User: The target is a response regulatory domain-containing protein from Chloroflexota.

Target sequence: MVDTTKSQPIILIVEDTIDFAEMTMRILERIGIHAFHTMTAPEAIDFIGQQCPDLILLDLNLPGQSGWEVLKHLNDSHIDRHVPVIVTSAYSDSANRLVGKLQNVYKYMIKPFPPQDLMQTVREVLNLEEA

Starting nanobody, numbered sequentially along the chain: QVQLVESGGGLVQAGGSLRLSCAASGFTYRIYLMAWYRQAPGKEREWVAAILLSGGSTKYADSVKGRFTISRDNAKNTVYLQMNSLKPEDTAVYYCYVFSDYDYWGQGTQVTVSA

Structure prediction before any mutation:
């Protein structure tokens, strides 16, 4: 039985690499979620201002270290609820690992990751049933 | 029609090397990721190494870091797994994996590492 009483989670992907963004969107479709995608921090900040996401998938490797601007915006804005962030990065160095300890950051994931790891993490953070 | 054909498995003595190949053909959708998984007897299939089509980023399971290298040729239709310093614990069936419009798996190739 399809449960039609639940609203779709609003997931925002912030990623400037189109191929990785498309892969991520296809992974989320496997668990029934159609995500929104922005390529830049200003676009992401505009999106957050118009629709409060339930989850943000954030690439910190955006040009000019602008991924940090999205995290700063979440911390500085007067959003009524906590928005969890999954941070993705191509790098595992110690500076990037400290990002995982910041407010809002639920998990730090090093690219590439198995599609099942992302599915599981999203299910956990959104409290969805496993398929 | 989509095909994944693995080759390069076999029997090798501990400390030795093997190079696995996976030839992918028949894809009409974008290939996002190519990977190798393995399954030892009585164990669940586990991820070994992966490479993103865009940008060529790679990642390895901790148990194989520094010993295994995943690569893709310039034609980008074949992926390789160079396995060095092999251990008996590496004995498994190795599967090629492609994430595209769907999950695609090869038939597997046996790697046996004798003590």
């Amino acid at each position: 039985m399809v449960d039609t009483t639940k609203s779709q989670p609003i997931i925002l992907i912030v990623e400037d690499t189109i191929d990785f963004a498309e892969m991520t969107m296809r992974i989320l479709e496997r668990i029934g979620i159609h995500a929104f995608h922005t390529m830049t921090a200003p676009e992401a900040i505009d999106f957050i201002g118009q629709q409060c996401p339930d989850l943000i998938l954030l690439d910190l490797n955006l040009p000019g270290q602008s991924g940090w601007e999205v995290l700063k915006h979440l911390n500085d804005s007067h959003i009524d609820r906590h928005v969890p962030v999954i941070v993705t990065s191509a790098y595992s160095d110690s500076a990037n690992r400290l990002v995982g300890k910041l407010q809002n950051v639920y998990k730090y994931m090093i690219k590439p990751f198995p599609p099942q790891d992302l599915m599981q993490t999203v299910r956990e953070v959104l409290n969805l049933e496993e398929a | 029609q989509v095909q994944l054909v693995e080759s390069g498995g076999g029997l090798v003595q501990a400390g030795g090397s093997l190079r696995l190949s996976c030839a992918a053909s028949g894809f009409t959708y974008r290939i996002y990721l190519m990977a190798w998984y393995r399954q030892a007897p009585g164990k669940e299939r586990e991820w070994v190494a992966a490479i993103l089509l865009s940008g060529g980023s790679t990642k390895y399971a901790d148990s194989v870091k520094g010993r295994f290298t995943i690569s893709r040729d310039n034609a980008k239709n074949t992926v390789y797994l160079q396995m060095n310093s092999l251990k008996p614990e590496d004995t498994a069936v190795y599967y090629c994996y492609v994430f595209s419009d769907y999950d695609y798996w090869g038939q597997g190739t046996q790697v046996t590492v004798s003590a």

Model: All structures and binding effects here are model predictions, so experiments might show something different.

User: What does D101F do?

Model: Computed binding goes down sharply. Asp101, in the binder's CDR3, only grazes the target's Arg26, and with phenylalanine there the complex has no reliable pose. A negative charge may suit this arginine-bearing edge better than a bulky ring, though so faint a contact explains little.

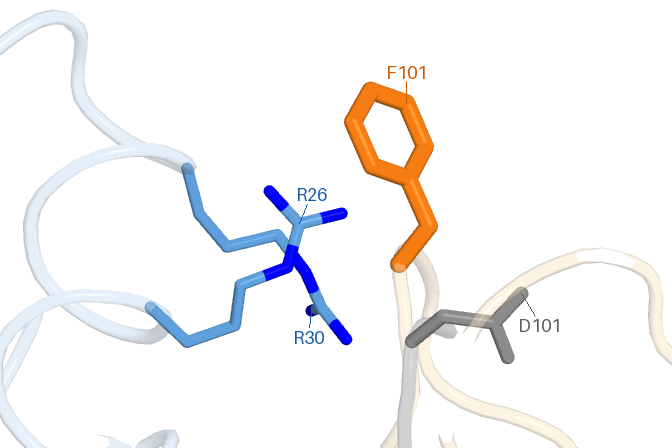
D101F beside the target's Arg26 and Arg30, with the old side chain gray, the new one orange and target residues blue. Throughout, dashed lines are the polar contacts of just the one model drawn; only those that persist from model to model count as bonds in the text.

User: How about L52W/T58R, in CDR2?

Model: This design also takes computed binding far down. The binder's Leu52 rests against the target's Phe20 and Pro112, while Thr58 just brushes Lys111 and Pro112. The variant cannot be placed with confidence. Tryptophan may overfill the leucine's space, but the two changes cannot be separated here.

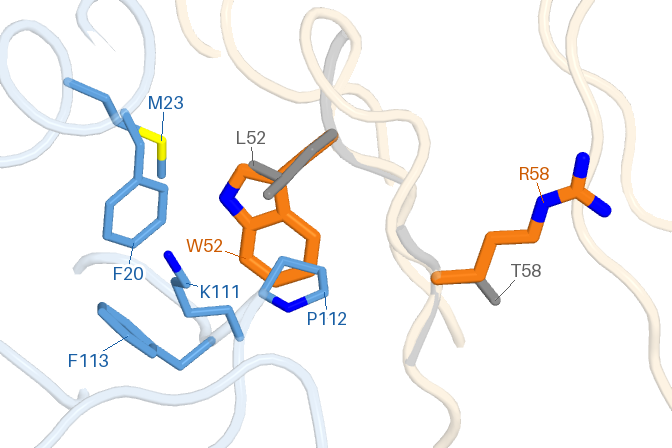
L52W/T58R laid onto the earlier pose, near the target's Phe20, Met23, Lys111 and Pro112.

User: And L52F alone?

Model: Computed binding again goes down steeply, and no dependable pose emerges. Phenylalanine is hydrophobic like leucine, so shape is the likelier problem. The space by the target's Phe20 and Pro112 seems to suit a branched side chain better than a rigid ring.

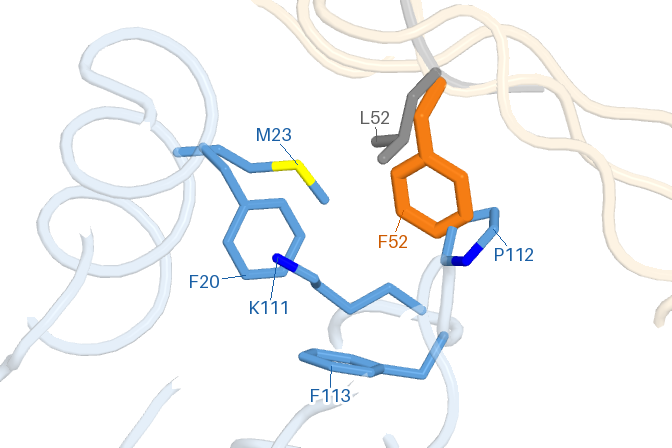
L52F laid onto the earlier pose, near the target's Phe20, Met23 and Pro112.

User: What happens with S57L?

Model: Computed binding goes up, making this the running best. Ser57 in CDR2 hardly reaches the target's Pro112, whereas leucine lies against Ala90, Lys111 and Pro112. It probably helps by covering nonpolar loop surface that serine leaves open. Elsewhere, the binder's Tyr29 settles against the target's Arg26, and the binder's Arg30 loses its packing with Asp19.

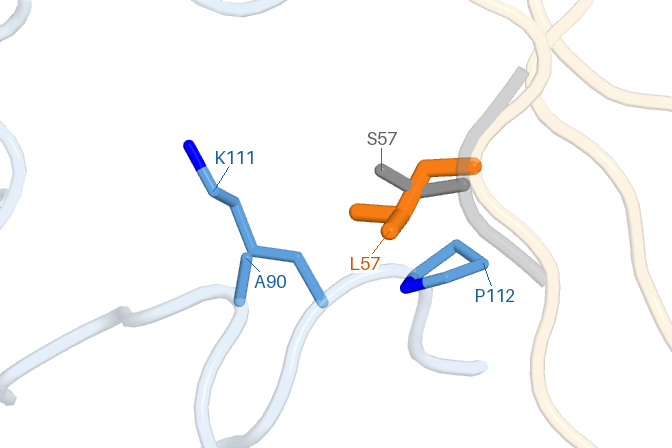
S57L with the target's Ala90, Lys111 and Pro112.

User: With Leu57 kept, what does Y29S/Y32L do?

Model: It sends computed binding down a long way. In CDR1, Tyr29 leans on the target's Arg26 and hydrogen-bonds to it, while Tyr32 hydrogen-bonds to Glu22 and lies against Glu22 and Met23. The variant has no trustworthy pose. Losing both rings and their reach to this helix is a plausible cause, with neither change singled out.

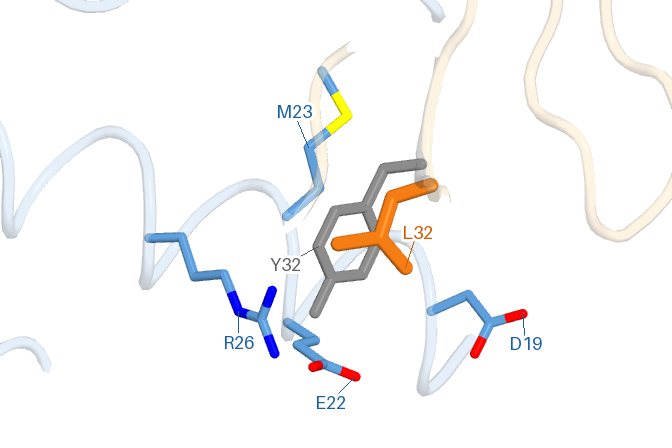
Y32L with the target's Asp19, Glu22, Met23 and Arg26.

User: What about S54Q/K59W?

Model: Computed binding goes down heavily. The binder's Ser54 hydrogen-bonds to the target's Asp19, and Lys59 runs along Ile110 and Pro112, hydrogen-bonding to the Ile110 backbone. The new pose is too uncertain to read. Glutamine may be too long, or tryptophan a poor substitute for a slender chain with a charged tip.

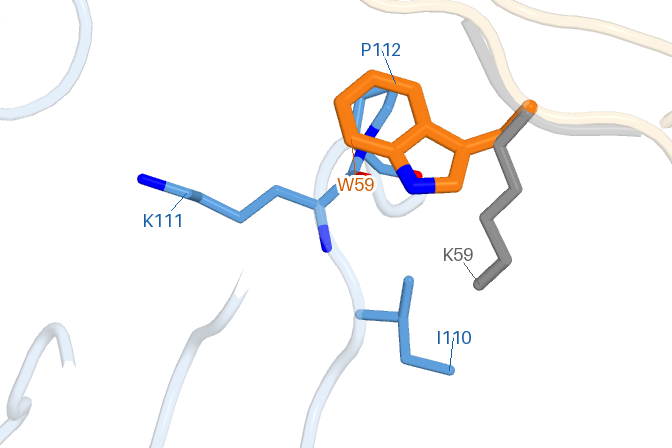
K59W laid onto the earlier pose, beside the target's Ile110, Lys111 and Pro112.

User: How does G55N/D103E fare?

Model: Computed binding goes up, and this design becomes the running best. Position 55 in CDR2 has no lasting target contact as either residue. In CDR3, Asp103 forms a salt bridge with the target's Arg30, while the longer Glu103 instead hydrogen-bonds to Gln116 and lies against Gln116 and Met119.

That arginine now meets the binder's Phe99 and hydrogen-bonds to the Asp101 backbone, although Ser54 loses its hydrogen bond to the target's Asp19. The contacts point toward Glu103, but neither change is tested alone.

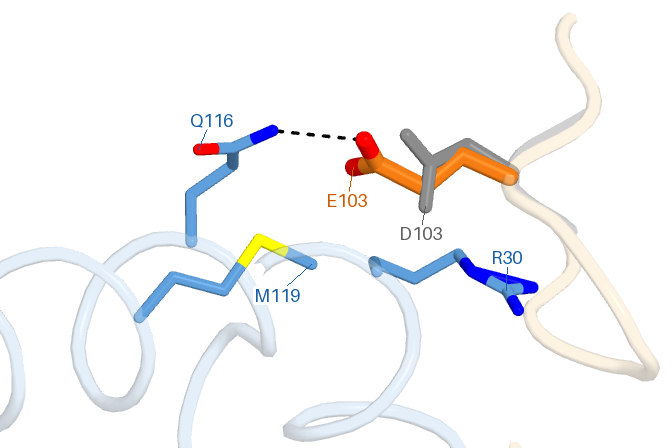
D103E with the target's Arg30, Gln116 and Met119.

User: On that design, what does Y29S do by itself?

Model: Computed binding stays about level, so the running best keeps Tyr29. Here neither tyrosine nor serine holds a persistent contact with the target. That casts suspicion on Y32L in the earlier pair, though Tyr29 does touch the target's Arg26 in that older background.

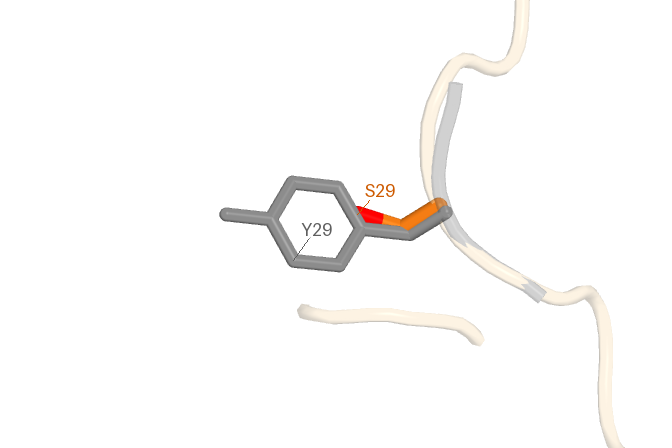
Y29S, with no target residue close enough to be drawn.

User: And Y102G?

Model: There is little change in computed binding, and the running best stands. Tyr102 in CDR3 lies against the target's Arg30, which glycine scarcely touches. The hydrogen bond from the binder's Asp101 backbone to that arginine also disappears. Neither interaction seems to contribute much overall.

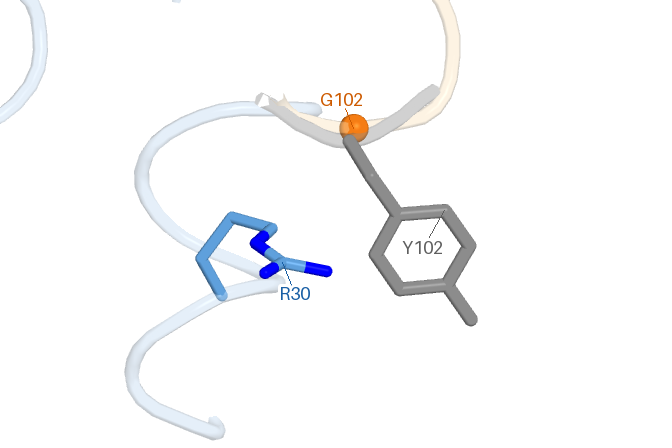
Y102G beside the target's Arg30.

User: What about L33Y/Y102G?

Model: With this pair computed binding goes up, and both changes enter the running best. Leu33 in CDR1 meets only the target's Met23, but tyrosine extends across Met23, Pro112, Phe113 and Pro115. The binder's Tyr32 also gains a hydrogen bond to Arg26.

Gly102 gives up the same interactions with the target's Arg30 as before. Since that change is neutral alone, Tyr33 is the likely source of the gain, its ring spanning the nonpolar surface between helix and loop.

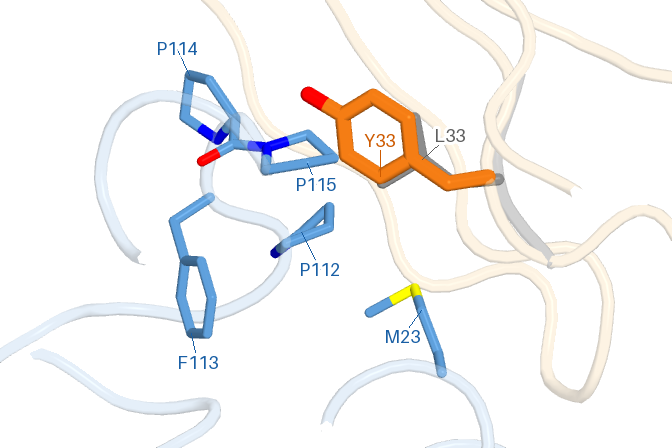
L33Y with the target's Met23, Pro112, Phe113, Pro114 and Pro115.

User: From there, what does Y33I do?

Model: Computed binding goes down markedly. Isoleucine keeps contact with the target's Met23 and Pro115 but loses Pro112 and Phe113. Like the original leucine, it appears too short to cover the whole patch.

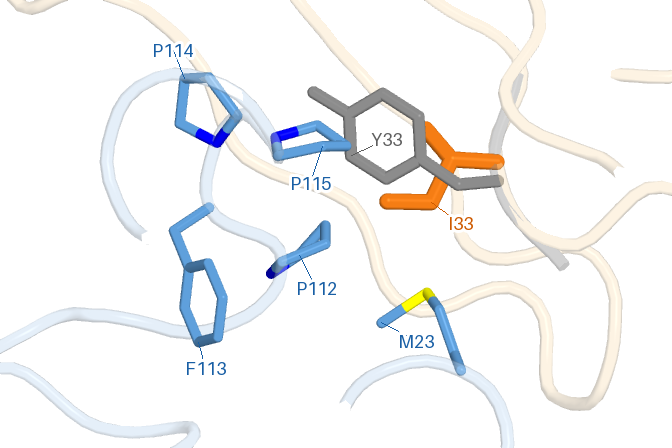
Y33I with the target's Met23, Pro112, Phe113 and Pro115.

User: How does A50M/D101Y turn out?

Model: Computed binding goes down by a wide margin. Ala50 in CDR2 is only just in touch with the target's Pro112, as Asp101 is with Arg26 and Arg30. The variant finds no convincing pose. Methionine could crowd the loop, and tyrosine at 101 recalls the drop with phenylalanine there, so either could be responsible.

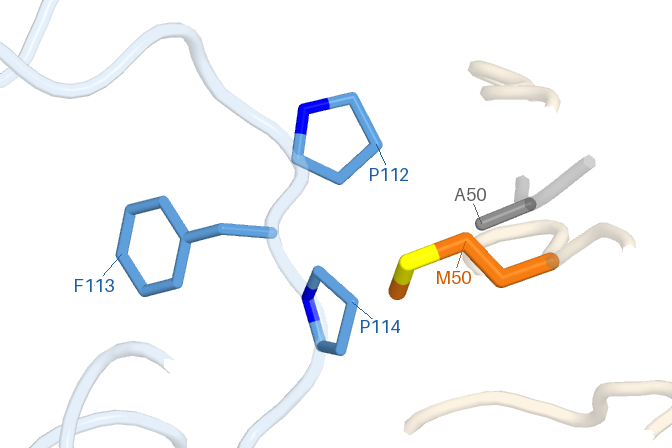
A50M near the target's Pro112, Phe113 and Pro114.

User: What about Y33F/G102Y?

Model: The result is a large step down in computed binding. Phe33 keeps the tyrosine's contacts with the target's Met23, Pro112, Phe113 and Pro115, and adds Pro114. Tyr102 returns to the target's Arg30, while the binder's Leu52 loses touch with Met23.

These contacts do not account for such a drop. Position 102 made little difference earlier, which hints that the Tyr33 hydroxyl matters, but Y33F is not tested alone.

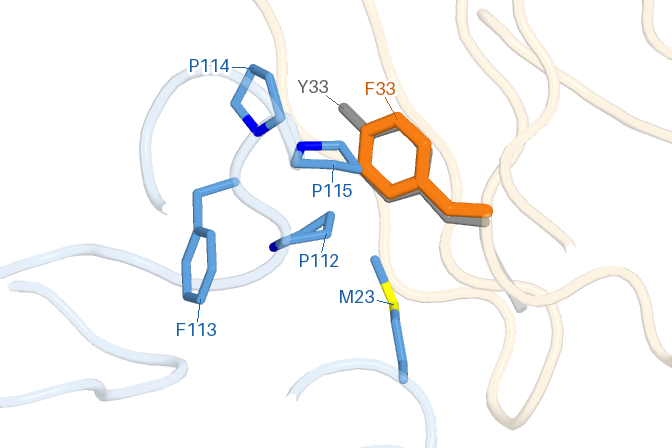
Y33F with the target's Met23, Pro112, Phe113, Pro114 and Pro115.

User: What does I51V do?

Model: Computed binding is essentially unchanged, and the running best retains Ile51. This CDR2 residue only skims the target's Pro112, and valine makes no consistent contact. The binder's Arg30 regains packing with Asp19, to no evident benefit. Position 51 seems peripheral enough to tolerate the trim.

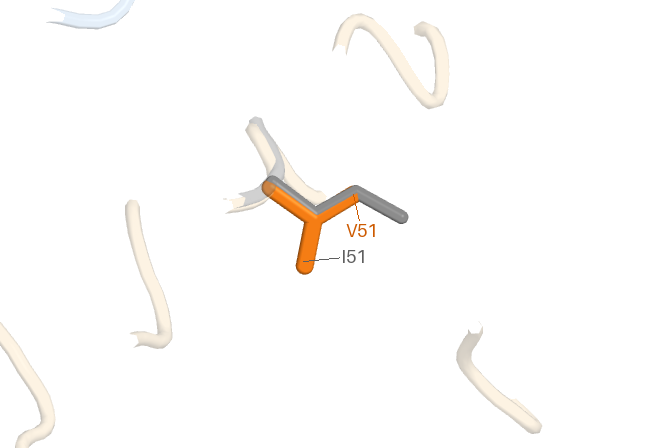
I51V, with no target residue near enough to be shown.

User: And Y33H/A50L?

Model: Computed binding goes down drastically, and the pose becomes unreliable. Histidine puts a smaller, more polar ring where Tyr33 covers the target's Met23, Pro112, Phe113 and Pro115. Leucine adds bulk where Ala50 sits at the edge of Pro112. Either might disturb this shared patch.

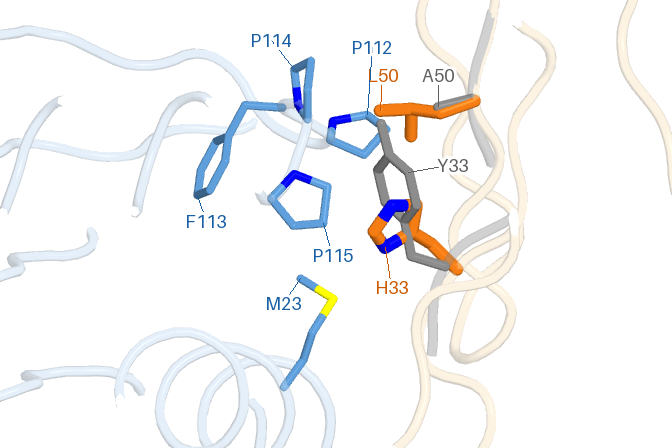
Y33H/A50L laid onto the earlier pose, by the target's Met23, Pro112, Phe113 and Pro115.

User: What does A50L do alone?

Model: Computed binding still goes far down. Leu50 reaches the target's Pro112 and Phe113, but the binder's Tyr33 loses both, and Leu57 comes away from Ala90. New hydrogen bonds, from the binder's Lys59 to the Pro112 backbone and from Tyr97 to Gln116, do not compensate.

Leucine seems to displace better-fitting neighbors, so alanine's value may be the room it leaves. Because A50L is so costly alone, the previous design says little about His33.

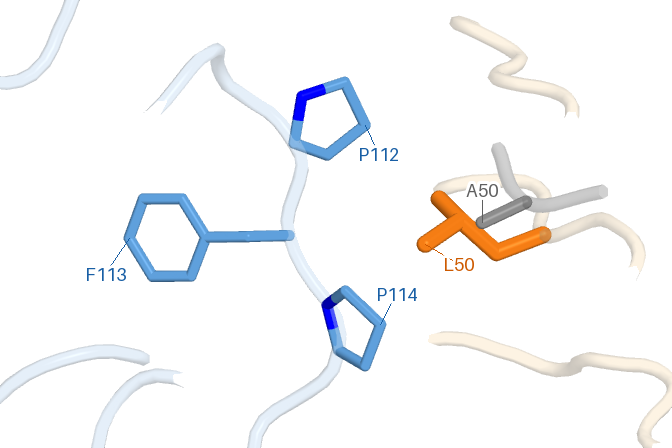
A50L with the target's Pro112, Phe113 and Pro114.

User: How about T58R alone?

Model: Computed binding holds roughly steady, leaving the running best as it is. Threonine and arginine both only brush the target's Pro112, so the side chain probably points away from the interface. Together with L52F, this suggests that tryptophan causes the drop in L52W/T58R.

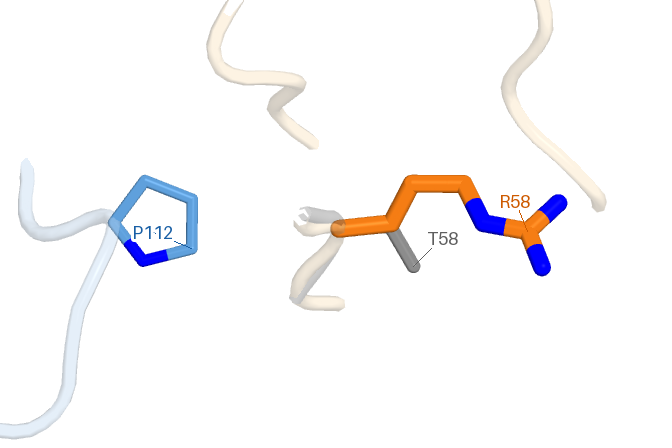
T58R near the target's Pro112.

User: Which design is best overall?

Model: It carries L33Y/G55N/S57L/Y102G/D103E. Its computed binding is far above that of the starting nanobody, and its interface is predicted with confidence.

Sequence: QVQLVESGGGLVQAGGSLRLSCAASGFTYRIYYMAWYRQAPGKEREWVAAILLSNGLTKYADSVKGRFTISRDNAKNTVYLQMNSLKPEDTAVYYCYVFSDGEYWGQGTQVTVSA

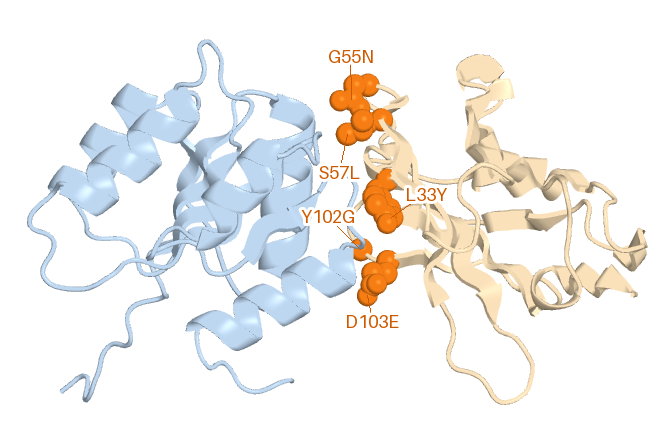
The whole final complex, with the target pale blue, the binder pale orange and side chains that differ from the start as orange spheres.

User: What does this target want from a binder?

Model: The predictions favor well-fitted cover of the nonpolar surface formed by the target's Phe20, Met23 and the stretch from Pro112 to Pro115. On the binder, that means tyrosine at 33 to span helix and loop, leucine at 52 beside Phe20, and leucine at 57 reaching Ala90. A small residue at 50 appears to leave room for this arrangement. The binder's Trp47 on Pro114 and Phe99 among Met23, Ile27 and Pro115 complete the cover, though neither is varied.

Around the rim, the favored design places polar partners. Its Arg30 pairs with the target's Asp19 and Glu22, Tyr32 hydrogen-bonds to Glu22 and Arg26, and Lys59 to the Ile110 backbone. Glu103 and the framework's Tyr37 both hydrogen-bond to the target's Gln116. These residues are not tested individually, while binder positions 29, 51, 58 and 102 each tolerate the single change tried.

The predictions disfavor aromatic rings at 52 and 101, extra bulk at 50, and a shorter aliphatic side chain at 33. Added contacts are favored where they cover open surface without pushing well-placed neighbors aside.